Substitutions in a minibinder against a bacterial DUF3806 domain-containing protein

How does a small helical protein hold on to a surface that is both oily and charged? This site on a bacterial DUF3806 domain-containing protein mixes aromatic and aliphatic side chains with acids and bases, spread over helices, strands and loops. Covering nonpolar groups is generally favorable, but taking water away from a charge is costly unless a partner replaces it.

Target sequence: MSDEIPTRFDPLPAALQTHLQHQRSLIAARVAAGFPTLPVQWPLAASTLQRVIDAKLIDRADCDGWEALGVAFGDTLAQRVPGLAWMQVTDAWGIDAVLRYADSSLQIGASTLLLKRVEQGEIIDIAHLLAWLEEFVATRADDYA

Starting binder, 87 residues: MRKSPRTLIEEAYNFLRELRKKDRSFYISRKSLERIERILREEEMSLENAREAFKLAQEAYMSMRIPGHLAVMRVLLDALREEIEEA

All structures and outcomes here are computed predictions, not measurements, and real binding may differ. Each trial makes substitutions in the binder and is compared with the best design so far, initially the starting sequence.

Trial 1. Binder loop residue D23 lies against target P6 and T7 and hydrogen-bonds to T7, while binder L70, in helix 4, touches target K116. Is the D23→S + L70→Y variant predicted to be the better binder? Result: Yes, predicted better, and both substitutions carry forward. S23 still bonds to target T7 and now meets W93. Y70 reaches across target K116, R117, Q120 and E122, hydrogen-bonding to E122. Tyrosine's broad ring and polar tip may suit this charged patch, but neither substitution can be credited alone.

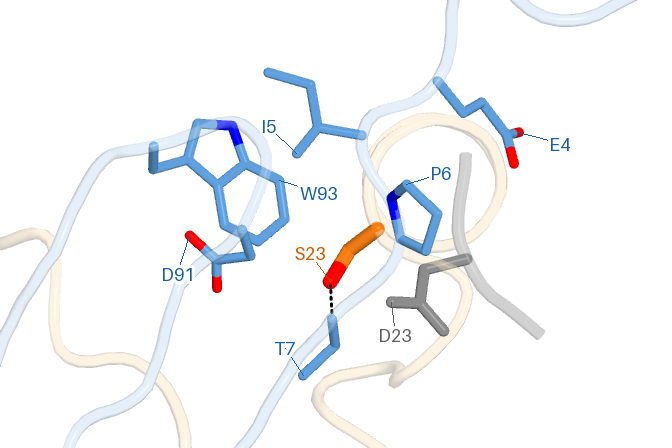
D23→S near target P6, T7 and W93, with the old side chain gray, the new one orange and target residues blue. In every panel, a dashed line is a polar contact in that particular model; the text counts only contacts that most of the models share.

Trial 2. Binder E59, in helix 3, touches target F136, forms a salt bridge with R140 and hydrogen-bonds to Y144. Binder P67, in helix 4, rests against target K116. What does E59→D + P67→Y do to predicted affinity? Result: Lowers it sharply. The variant cannot be placed reliably on the target, so its contacts are unknown. The shorter acid may fall short of its partners, or tyrosine may disturb the start of helix 4.

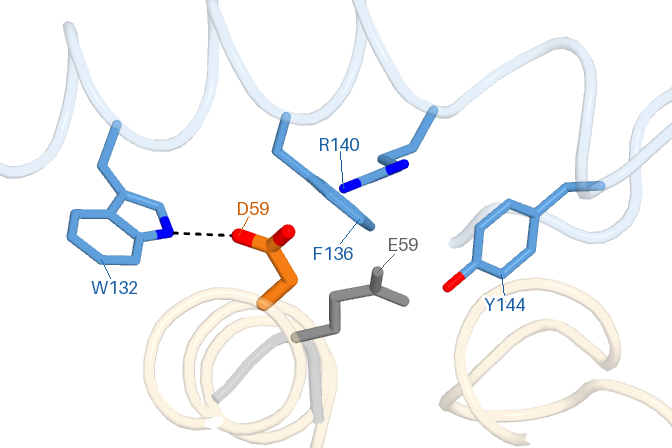
E59→D beside target W132, F136, R140 and Y144.

Trial 3. Binder loop residue R65 forms salt bridges with target D91 and D96, touches V89 and bonds through its backbone to T112. What does R65→Y do to the modelled strength of the complex? Result: Weakens it greatly. Tyrosine contacts target V89, D96 and V98 and hydrogen-bonds to D91, but the salt bridges vanish. A neutral ring seems a poor replacement for a positive charge beside these acids.

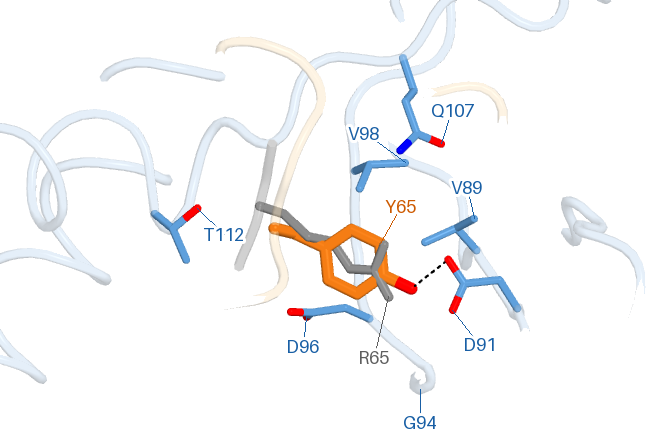
R65→Y among target V89, D91, D96 and V98.

Trial 4. Binder S63, in helix 3, hydrogen-bonds to the backbone of target Q107. Is predicted binding better after S63→L, or not? Result: Better, yes, and L63 is kept. Leucine gives up that bond and settles against target F136, while binder E59 gains contact with target W132. Covering aromatic surface is probably worth more here than serine's polar contact.

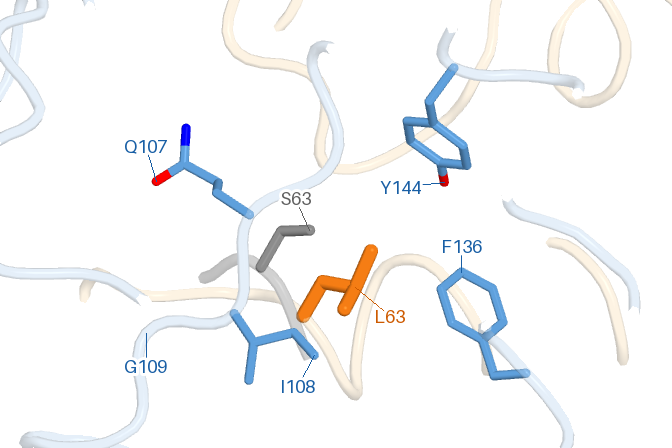
S63→L with target Q107, I108, F136 and Y144.

Trial 5. Binder loop residue M64 hydrogen-bonds to target K116 through its backbone. Up, down or flat: where does M64→Y send predicted binding? Result: Down, by a lot. The backbone bond survives, and nearby contacts reshuffle, with binder E59 losing target W132 and gaining a bond to Y144. These changes do not readily explain so large a drop.

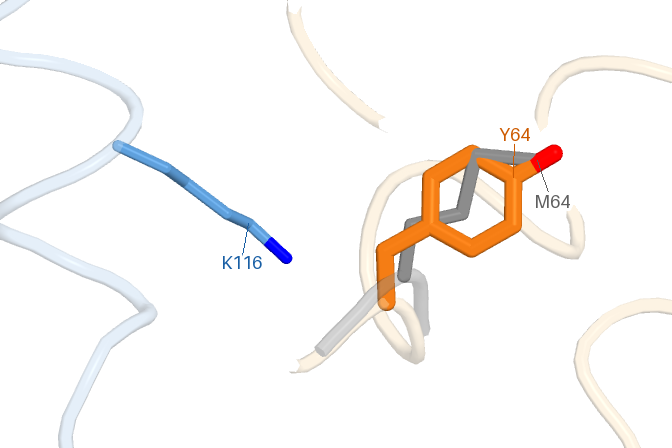
M64→Y next to target K116.

Trial 6. Binder loop residue S29 sits against target D143 and Y144. Is the S29→K variant predicted to bind better? Result: No, predicted far worse. Lysine keeps both neighbors and adds a hydrogen bond to target S105, while binder Y61 loses its bond to target E122. The contacts give no clear cause, though a long, charged side chain may be hard to accommodate here.

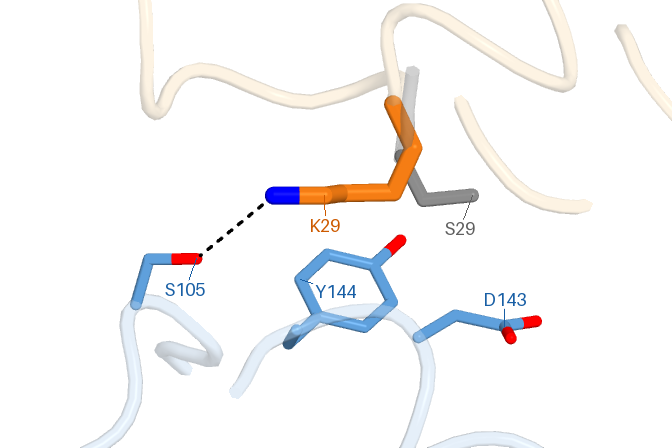
S29→K near target S105, D143 and Y144.

Trial 7. Binder loop residue R24 only grazes target T7. What does R24→S do to the binder's expected affinity? Result: Raises it substantially, and S24 joins S23, L63 and Y70 in the best design so far. Serine itself merely brushes target I5 and T7. Farther away, binder Y61 trades target E122 for K116, and binder M62 gains target L133. Direct contacts do not account for the gain, but a small, neutral residue may let the loop and the whole binder seat better.

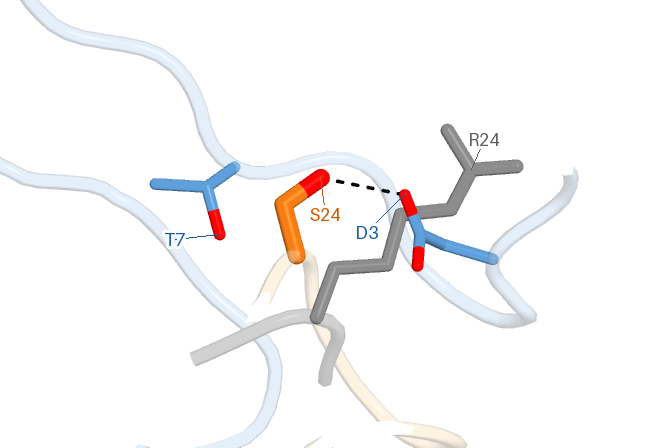
R24→S with target D3 and T7.

Trial 8. Binder R65 still pairs with target D91 and D96, and it hydrogen-bonds to Q107 and T112. What does R65→P do to the computed strength of the complex? Result: Weakens it severely. The binder shifts on the target, proline lands against target L113 and K116, and binder L19 leaves target W93. Proline removes the charge and restricts the loop's backbone, and either effect could unseat the binder.

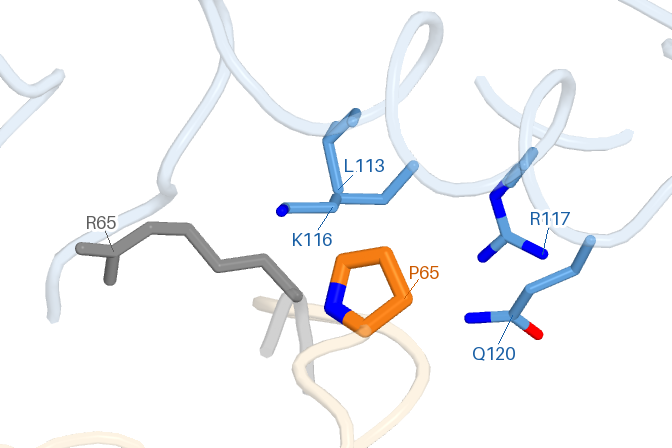
R65→P near target L113 and K116, with the old binder laid onto the new pose.

Trial 9. Binder Y61, in helix 3, leans on target K116 and bonds to it through its backbone. Is binding expected to improve after Y61→Q, or not? Result: Not better; essentially unchanged, so Y61 stays. Glutamine scarcely reaches target K116, but binder P67 picks up contacts with target T112 and K116. The ring appears dispensable, perhaps because neighbors compensate.

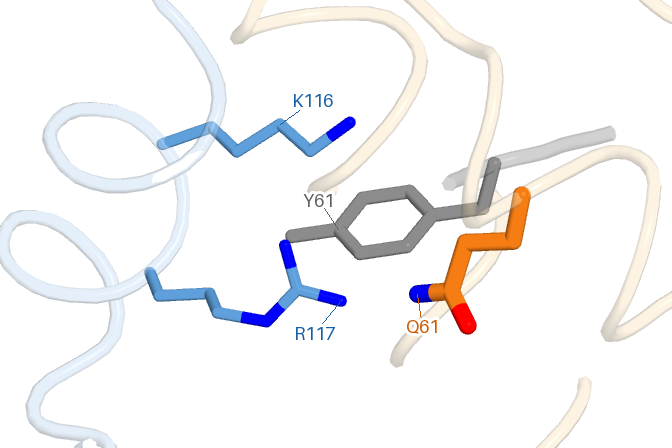
Y61→Q beside target K116 and R117.

Trial 10. In the best design so far, binder R65 holds its salt bridges to target D91 and D96 and its bond to Q107. Up, down or flat: how does R65→H affect predicted binding? Result: Down. Histidine touches target D96, V98 and G109 and preserves the backbone bond to T112, yet makes no salt bridge. Histidine is mostly uncharged near neutral pH, so lost charge is a likely cause shared with tyrosine and proline.

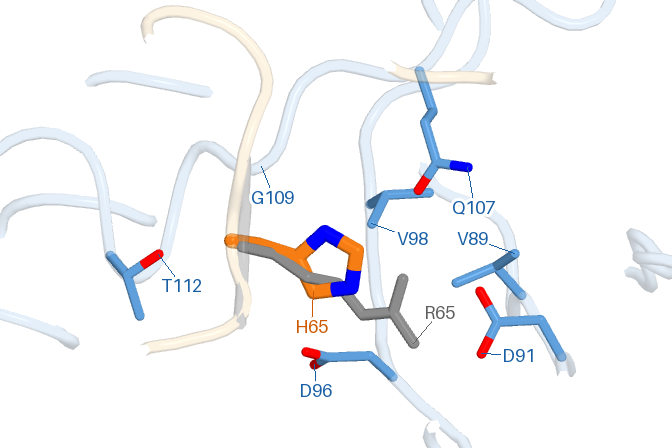
R65→H among target D91, D96, V98, G109 and T112.

Trial 11. Binder K22, in helix 1, lies against target W93 and shares a backbone hydrogen bond with I5. Binder K31, in helix 2, just skims target D143. Is the K22→E + K31→H variant predicted to be the better binder? Result: No, predicted worse. E22 has only faint contact with target I5, A92 and W93, and H31 remains marginal at target D143. The looser hold at position 22 is a plausible cause, although the pairing leaves that unproven.

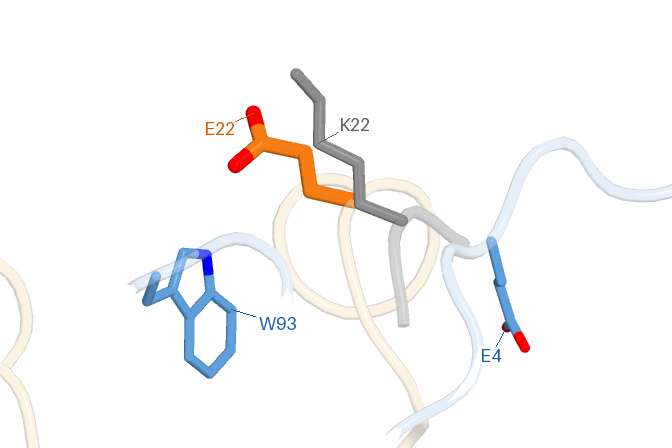
K22→E with target E4 and W93.

Trial 12. Binder R30, in helix 2, makes no lasting contact with the target. What does R30→K do to predicted affinity? Result: Nothing meaningful; it holds steady, and R30 stays. Lysine is equally disengaged, so exchanging one positive side chain for another probably leaves the interface undisturbed.

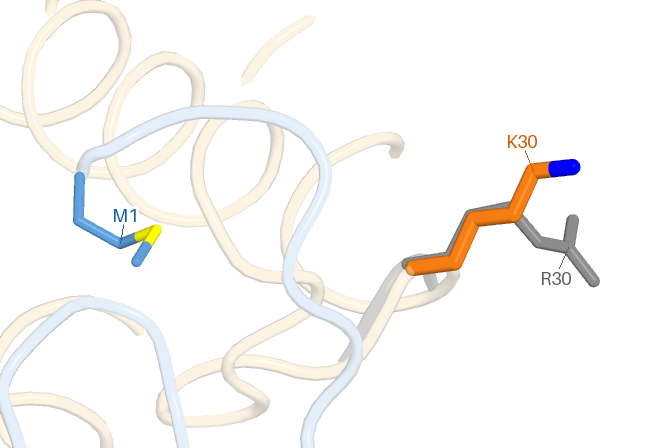
R30→K shown with target M1.

Trial 13. Binder S23 hydrogen-bonds to target T7 and touches W93, while binder K31 lies at the fringe of target D143. What does S23→W + K31→D do to the modelled strength of the complex? Result: Weakens it. W23 contacts target E4 in place of T7 and W93, and D31 brings a negative charge close to target D143. Bulk in the loop, repulsion between the acids, or both may be responsible.

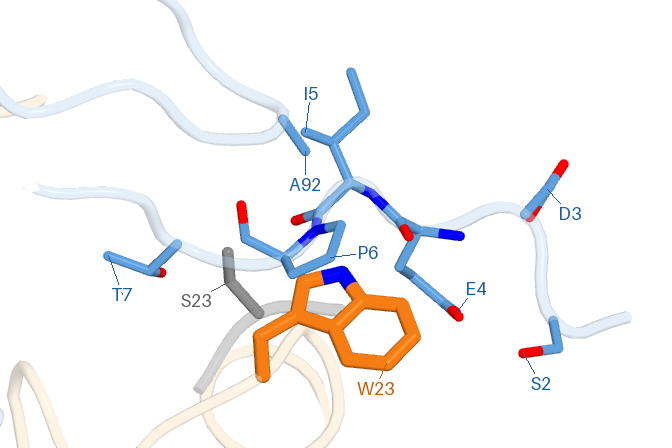
S23→W near target E4, I5, P6 and T7.

Trial 14. Binder loop residue F26 lightly brushes target S105, Q107 and Y144. Binder R74, in helix 4, touches target Q120 and forms a salt bridge with E122. Is predicted binding better after F26→A + R74→G, or not? Result: Not better; about the same, and neither is kept. A26 meets target W93, G74 bonds through its backbone to target Q120, and binder S25 gains target T7 and S105. Either the lost salt bridge contributes little or the new contacts offset it.

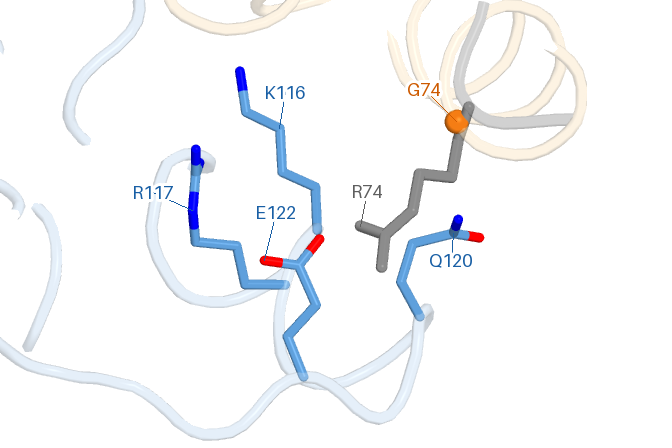
R74→G beside target Q120 and E122.

Trial 15. Binder R30 has no consistent partner on the target. Up, down or flat: what does R30→I do to expected binding? Result: Flat, so R30 remains. Isoleucine finds no partner either, which suggests that even the charge at this position matters little to the interface.

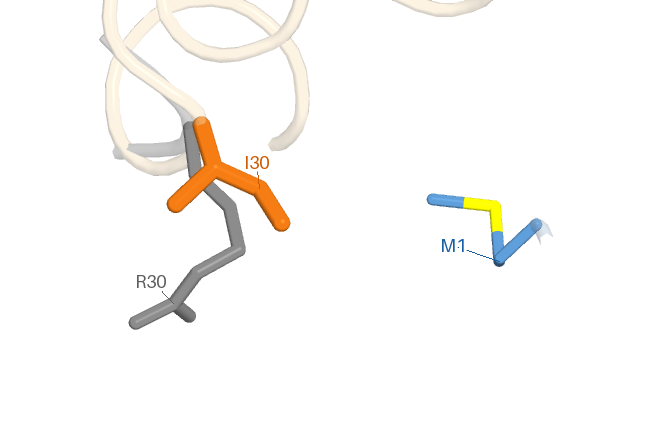
R30→I shown with target M1.

Trial 16. Binder M62, in helix 3, nestles among target R117, L129, W132 and L133, with a backbone bond to K116. Is the M62→D variant predicted to bind better? Result: No, predicted worse. Aspartate keeps target K116 and W132 and gains a salt bridge with R117, but loses both leucines. The new ion pair apparently cannot repay the cost of placing a short, charged group in a largely nonpolar pocket.

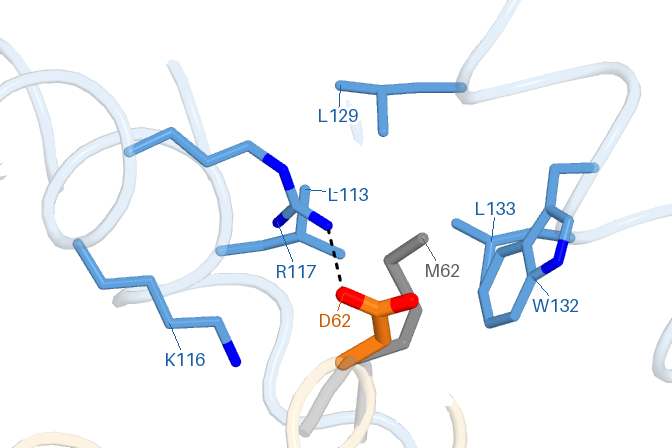
M62→D among target R117, L129, W132 and L133.

Trial 17. Binder S23 bonds to target T7 and rests against W93. What does S23→N do to computed affinity? Result: Nothing meaningful, and S23 stays. Asparagine gives up those contacts and only grazes target P6, so serine's hydrogen bond does not seem essential.

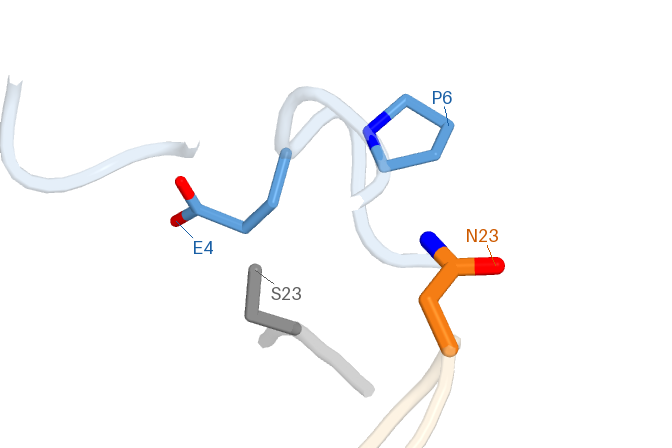
S23→N near target E4 and P6, with the old binder laid onto the new pose.

The best design overall is that of trial 7, carrying D23→S + R24→S + S63→L + L70→Y. It is predicted to bind far better than the start, and its interface is modelled with confidence.

Final binder: MRKSPRTLIEEAYNFLRELRKKSSSFYISRKSLERIERILREEEMSLENAREAFKLAQEAYMLMRIPGHYAVMRVLLDALREEIEEA

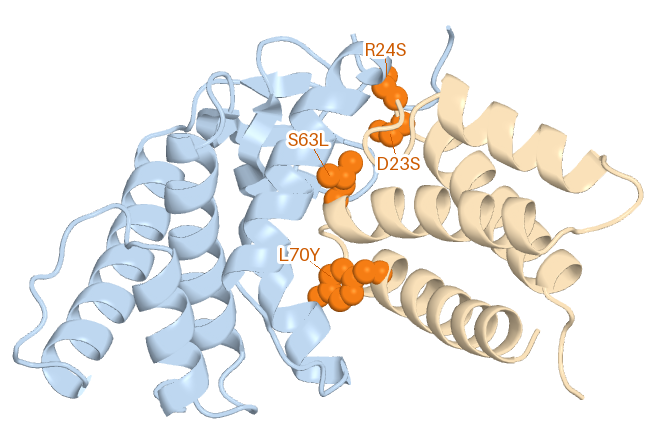
The whole final complex, with the target pale blue, the binder pale orange and side chains that differ from the start as orange spheres.

What does this target want from a binder? The predictions favor a nonpolar center beside a well-placed positive charge. Binder M62 fills the pocket at target L129, W132 and L133, while binder L63 covers target I108, F136 and Y144. Arginine at binder position 65 pairs with target D91 and D96 and outranks every replacement tried.

Around that center, binder L19, K22, S23, I66 and H69 surround target W93, the binder backbone at 61, 62 and 64 bonds to target K116, and binder E59 pairs with target R140. The predictions favor serine at binder positions 24 and 29 and accept serine or asparagine at 23. Binder Y70, which ends up against target T112 and K116, is supported only as part of a pair. Binder positions 30 and 61 tolerate the substitutions tried, as do 26 and 74 when changed together.

The predictions argue against an acid at binder position 62, tyrosine at 64, lysine at 29, arginine at 24 and loss of the charge at 65. They also disfavor E59→D + P67→Y, K22→E + K31→H and S23→W + K31→D, without showing which member of each pair is responsible.